Antibody Fv variants against a DUF7673 domain-containing protein

Target, a DUF7673 domain-containing protein from Pseudomonadota: MNTAALIQLWNVTQIHQGTSGARAAAGVLLGLYNGSRFPFDLTDLRVLDDSNLEAAMEVMRCDASRCQMEVHAWLNRLTGRHDFGQRFEHLAHEWRRKGKCKREYLDPLSPAHITIAAAAPDDAGDAA

Starting Fv, numbered sequentially along each chain: VH: EVQLVQSGAEVKKPGSSVKVSCKASGGSFSTNVFSWVRQAPGQGLEWMGAILPSIDLTNYAQKFQGRVTITADESTSTAYMELSSLRSEDTAVYYCARSSTNTPVLPYWGQGTLVTVSS VL: NFMLTQPHSVSESPGKTVTISCTRSSGSIGLFDVQWYQQRPGSAPTTVIYEDKKRPSGVPDRFSGSIDSSSNSASLTISGLKTEDEADYYCQSGGNVVLWAVFGGGTKLTVL

Predicted starting complex, target first:
């Protein structure tokens, strides 16, 4: 998996809420997460800018050619979090189809949006 | 049982480089995250960086960016940390650790490698 | 980004209970796994708690971990203190950064 591309797509869905680009990025991720519940319309790729389209194509290419892990499991692995499965369900509830999400998958997740940084900060506070 | 065995102590001159090895046994090597953590005399633990070998993904603490290189050899199940442009402040015990970034990975520490930087 | 703050030292008598705190400066403590490490003088750290509350095999059940969302802190509790528990203790957590680990400053436990 190209993890930089995956993180870029995830961050687009969290920062640019309400845009057609964020909806398209969410559509790609949800289609990879569960294509049966969240089918993706390929014409939605047309609304992505060049950078996000490249990231989407790279994530799809990596997942299709060698699926080592699900996209939400990759994000858990990369951050040390355990809640990306629930965050993908909340993403689906927010962007795609509220009635297609299973209620049990939404609990007990906080609705707060999070982004993932690719570079460690200058310090473990201010001084590192 | 997982074991992390590090290379032996080293004495280095300022401006040189050191490469510490960390051989893992037991469990899957390539799918685990390996961190490098140092401890100066009388000080706390300081994270330097980490690697996920299966995809050769690395990240470094900004303090060490440009001086540290973390690599892995899957054929020998060995992680490496190389620190260049050594200074006396780099005198520390260097640990490798299998960090938990996903359950059910139990965190485990190597025995440590003392690197002394003196003129 | 964030820091984990621990008391510099704590002390208690054998047989008593001690609690070591680990306060996260930003972000919710409960969203990231917290590890606790014990380091005896001259030795490498060893894991006493991982994933907030889990004990590795061989770690006595008198070691326990907890999370307090109201104070945004994790705690290591050691009951039935023994002289062999005298060590430095470090908490560790992550953030929304790839492969990143943050350590607390460490707490020296003295058993009188």

All structures and effects on binding described here are computed predictions, not laboratory measurements.

The VL L31D variant's predicted affinity is far higher than that of the starting design. With leucine at this CDR-L1 position, the Fv has no reliable placement on the target. The aspartate lies against target Arg81 and forms a salt bridge, which probably outweighs the like charge of nearby target Asp83. This variant becomes the incumbent, the design on which further mutations are made.

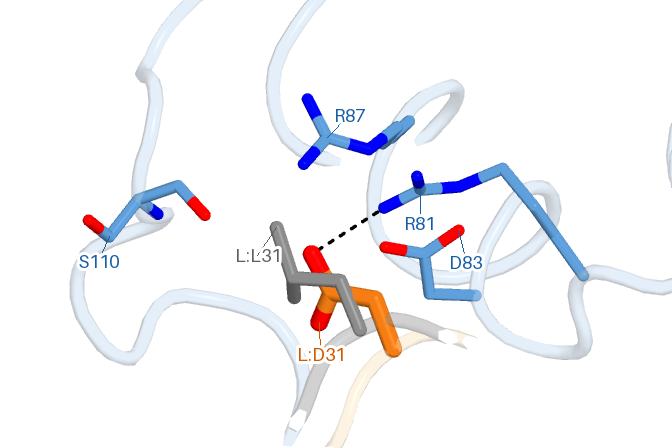
VL L31D with target Arg81, Asp83, Arg87 and Ser110; in close-ups the old side chain is gray, the new one orange and target residues blue. Throughout, dashed lines are the polar contacts of just the one model drawn; the text goes by what most predictions agree on, which may be fewer bonds.

For predicted binding, VH S54V/VL G95A is highly beneficial. In CDR-H2, VH Ser54 has no consistent partner, whereas valine rests against target Gln68 and Trp74. VL residue 95 only grazes target Thr79 before and after. The pose shifts, bringing VH Thr31, Leu52 and Ile55 onto target Met69, Trp74 and Thr3 respectively, while VH Gln62 leaves target Asp122 and VL Asp31 loses its packing and salt bridge with target Arg81. Nonpolar cover for the tryptophan may explain the gain, but neither mutation is tested alone. Both are carried forward.

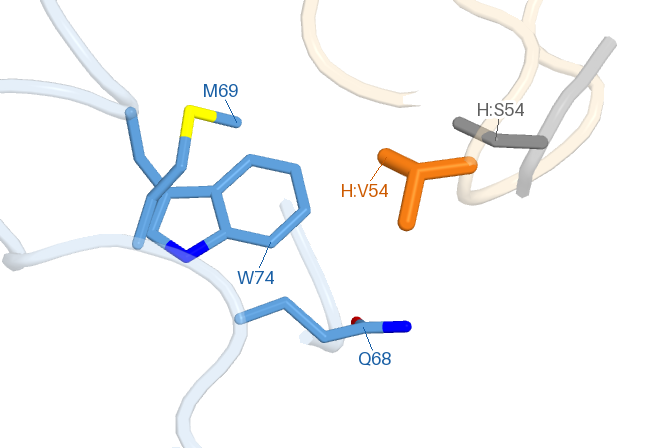
VH S54V with target Gln68, Met69 and Trp74.

The computed outcome of VL N96D is a large loss of binding. In CDR-L3, VL Asn96 hydrogen bonds to target Arg81, touches Ile114 and pairs its backbone with Ala117. Aspartate turns the Arg81 bond into a salt bridge and keeps the rest. Elsewhere, VL Phe32 meets target Arg81 and VH Pro104 leaves target Gly80. These contacts do not readily explain the loss, though the cost of partly burying a charge may contribute.

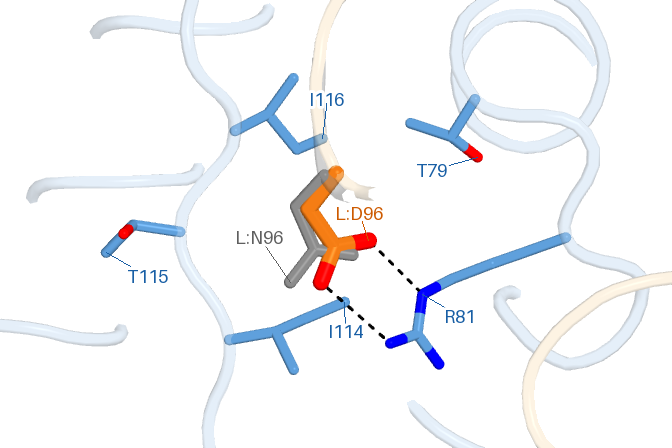
VL N96D with target Thr79, Arg81 and Ile114.

The VL N96D/V97I variant, modelled in complex with the target, is a far weaker binder than the incumbent. VL Asp96 again bridges to target Arg81 but now misses Ile114. Where VL Val97 touches target Ala119 and Ala120, isoleucine keeps only Ala119. Other contacts rearrange: VH Asn102 gains target Asn76 and His82, for example, while VL Glu51 loses His82. Since N96D is already costly alone, the isoleucine's share is unclear.

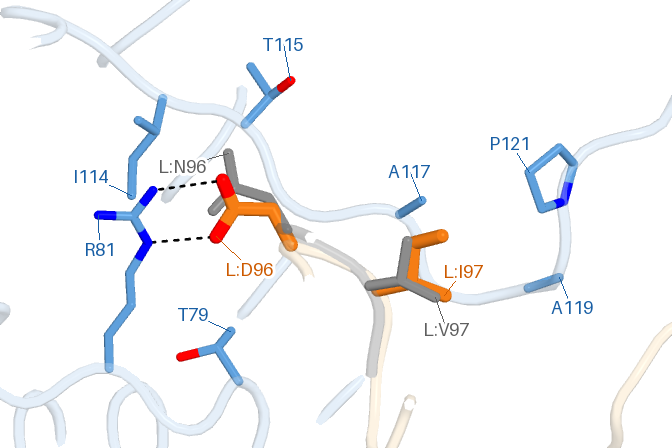
VL N96D/V97I with target Arg81, Ile114, Ala117 and Ala119.

The VL D31N/N96Y variant is predicted to bind far worse. In the incumbent, VL Asp31 has a backbone hydrogen bond to target Arg81, a hydrogen bond to Ser110 and contact with Pro111. Asparagine drops the Ser110 bond. VL Tyr96 keeps target Ile114 and Ala117 but gives up the bond to Arg81. Either missing polar contact could contribute to the loss.

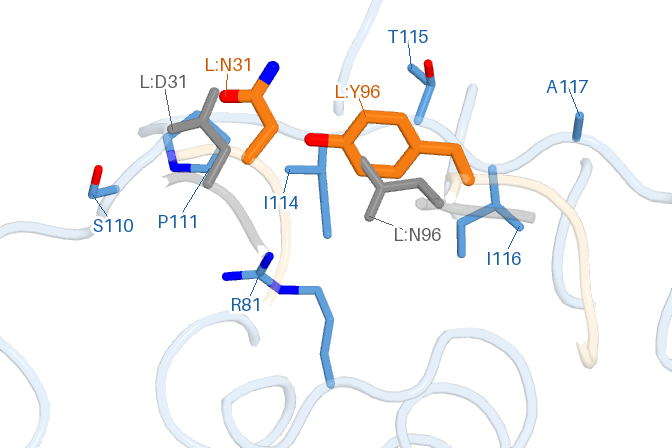
VL D31N/N96Y with target Arg81, Ser110, Pro111 and Ile114.

Compared with the incumbent's, the VL L99Q variant's expected affinity is far lower. VL Leu99 ties CDR-L3 to target Leu78 by a hydrogen bond between backbones, and with glutamine the complex has no dependable pose. Glutamine could in principle make the same bond, so the leucine side chain may help hold the loop in shape.

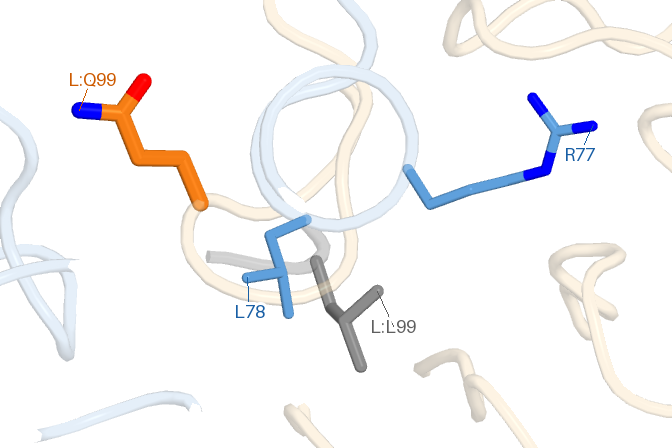
VL L99Q, laid onto the earlier design's pose, with target Arg77 and Leu78.

For modelled binding, VL V98I is essentially inconsequential. Like valine, isoleucine sits against target Leu78 and Ala118 and pairs with the Ala117 backbone. VL Asn1 adds a backbone bond with target Pro121, to no evident benefit. The site appears to accept either beta-branched nonpolar residue, and the incumbent keeps valine.

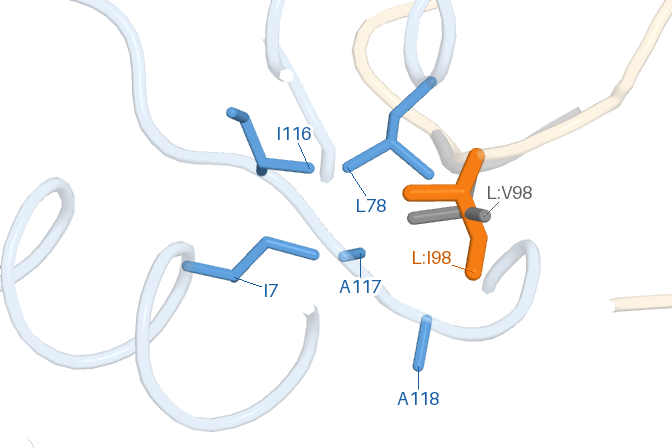
VL V98I with target Ile7, Leu78, Ala117 and Ala118.

The predicted outcome of VL D31W/N96I is a large loss of binding. VL Trp31 lies against target Ser110 and Pro111 but lacks the aspartate's hydrogen bond to Ser110, and VL Ile96 retains only the backbone pairing with target Ala117. The pose shifts, separating VH Thr101 from target Arg77 and VH Pro104 from target Gly80. Hydrophobic bulk seems a poor substitute for this pair of small polar side chains.

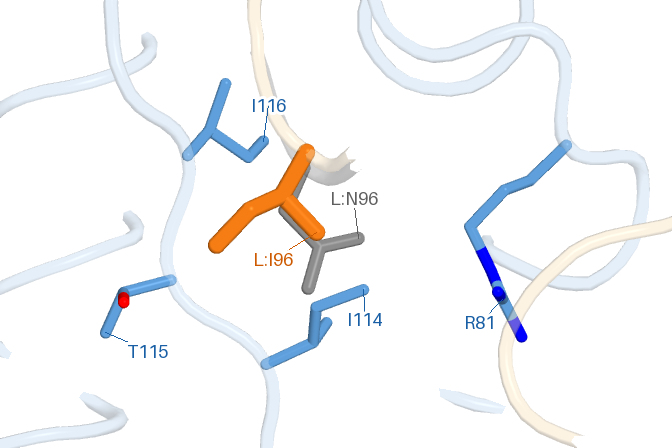
VL N96I with target Arg81, Ile114, Thr115 and Ile116.

Modelled with the target, the VL V97Y/W100L variant is a much weaker binder. VL Tyr97 keeps target Ala120 but trades Ala119 for Ala117 and Pro121. VL Trp100 rests on target Ala120, whereas leucine meets Ala124, and VH Gln62 regains target Asp122. The original CDR-L3 pair probably fits this alanine-rich stretch better, although the two effects cannot be separated.

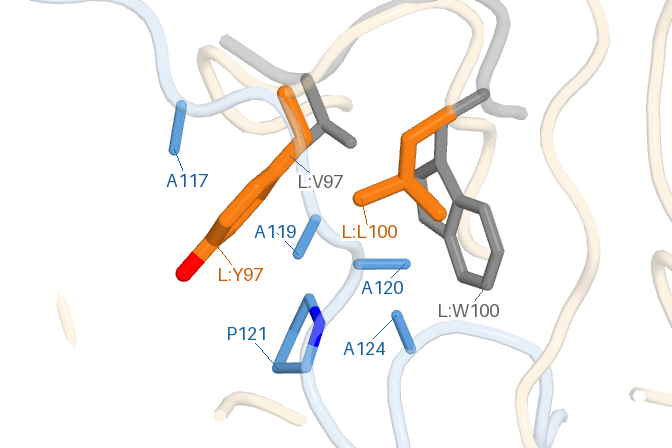
VL V97Y/W100L with target Ala117, Ala119, Ala120, Pro121 and Ala124.

The VH L52Y variant is expected to bind worse. VH Leu52 contacts target Trp74, and tyrosine additionally reaches Leu78 and Arg77, hydrogen bonding to the latter. The pose moves, however. VH Leu57, Asn59 and Gln62 find new contacts, while VH Thr31, Val54 and Ile55 come away from target Met69, Trp74 and Thr3 respectively. The larger ring apparently costs its neighbours more than it adds.

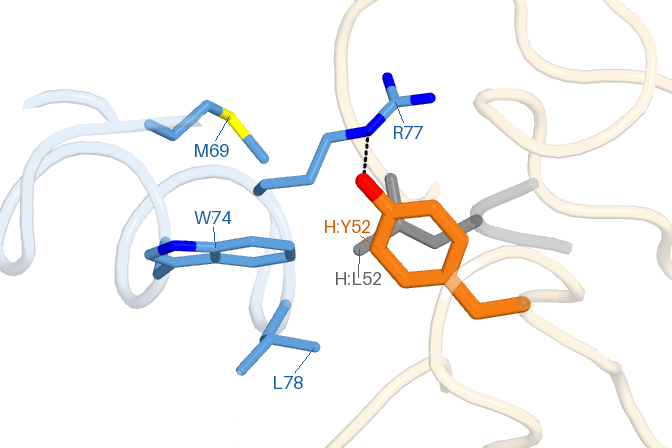
VH L52Y with target Met69, Trp74, Arg77 and Leu78.

The VL V97Y/V98M variant's computed affinity is far below the incumbent's. VL Tyr97 touches target Ala117 and Pro121 in place of Ala119 and Ala120. VL Met98 keeps target Leu78 and Ala118 and extends to Ile7, but its backbone bond with Ala117 is gone. Valines favor an extended backbone, so replacing both may loosen the loop's pairing with the target.

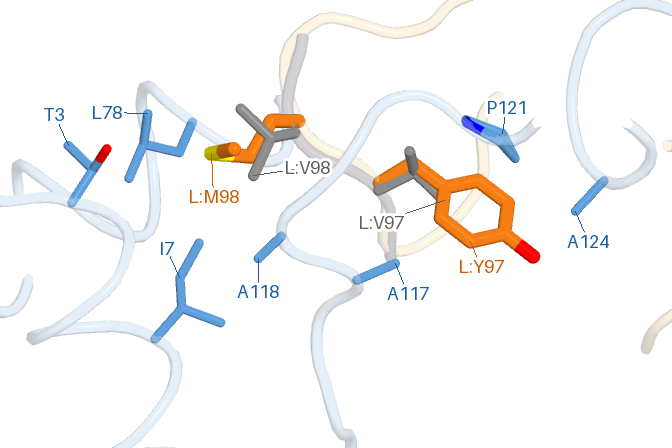
VL V97Y/V98M with target Ile7, Leu78, Ala117, Ala118 and Pro121.

For predicted binding, VH P104L/VL D31S is harmful. In CDR-H3, VH Pro104 covers target Gly80 and Arg81, while leucine reaches only Gly80. VL Ser31 holds the backbone bond to target Arg81 but loses Ser110 and Pro111. Both positions shed contacts, and either may be responsible.

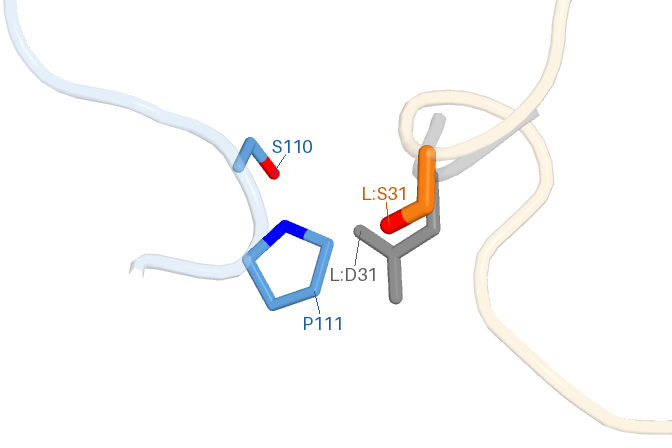
VL D31S with target Ser110 and Pro111.

The modelled outcome of VH T101D/T103S is a gain in binding. Beforehand, VH Thr101 makes a backbone hydrogen bond to target Arg77 and VH Thr103 has no stable contact. Both new CDR-H3 residues merely brush Arg77, with no salt bridge from the aspartate. Instead, VH Asn32, Ser99 and the Ser100 backbone gain hydrogen bonds to that arginine, suggesting an indirect benefit through loop shape. The pair enters the incumbent together, with neither tested alone.

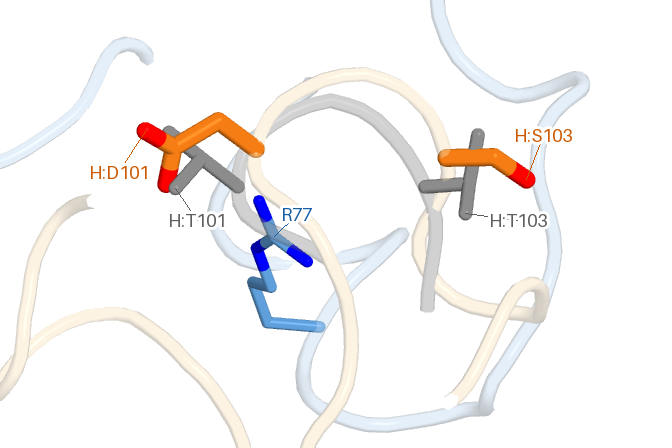
VH T101D/T103S with target Arg77.

The VL N96D/V97E variant is modelled as a weaker binder than this new incumbent. VL Asp96 again swaps the hydrogen bond to target Arg81 for a salt bridge. VL Glu97 abandons target Ala119 and Ala120 and only skims Leu78, Thr79 and Ala117. VL Trp100 also loses target Ala120, although VH Asn59 picks up Ala119. A carboxylate probably suits these alanines poorly, but N96D could account for the loss by itself.

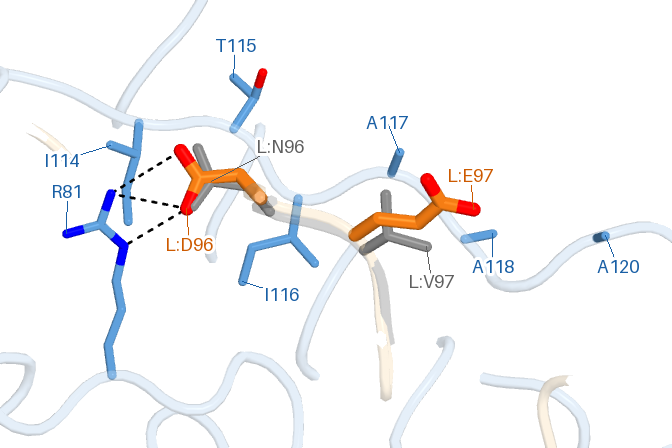
VL N96D/V97E with target Arg81, Ile114, Ala117 and Ala120.

The best design overall, predicted to bind far better than the start, carries VH S54V/T101D/T103S and VL L31D/G95A: VH: EVQLVQSGAEVKKPGSSVKVSCKASGGSFSTNVFSWVRQAPGQGLEWMGAILPVIDLTNYAQKFQGRVTITADESTSTAYMELSSLRSEDTAVYYCARSSDNSPVLPYWGQGTLVTVSS VL: NFMLTQPHSVSESPGKTVTISCTRSSGSIGDFDVQWYQQRPGSAPTTVIYEDKKRPSGVPDRFSGSIDSSSNSASLTISGLKTEDEADYYCQSGANVVLWAVFGGGTKLTVL

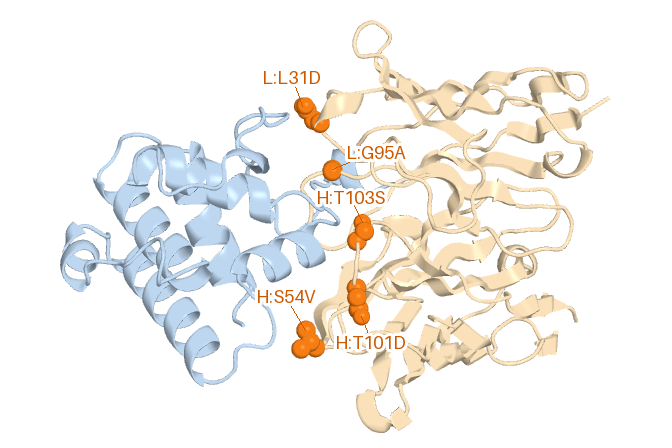
The whole final complex, with the target pale blue, the binder pale orange and side chains that differ from the start as orange spheres.

On VH, the predictions favor aliphatic Leu52, Val54 and Ile55 around target Trp74, and hydrogen bonds to target Arg77 from VH Asn32, Ser99 and the backbones of Thr31 and Ser100. VH Asp101 and Ser103 are favored as a pair, while VH Pro104 and Val105 cover the target loop from Gly80 to His82.

On VL, they favor Asp31 beside target Arg81 and Ser110, and neutral Asn96 between target Arg81 and Ile114. VL Asp33 and Glu51, never varied, hydrogen bond to target His82. The rest of the CDR-L3 interface does best nonpolar, with VL Val97, valine or isoleucine at 98, Leu99 and Trp100 preserving contact with the target's alanine stretch and backbone pairing with its Ala117 and Leu78. The predictions disfavor aspartate at VL 96 despite its salt bridge, glutamine at VL 99, tyrosine at VH 52, and the tested combinations that put aromatic rings at VL 31, 96 or 97.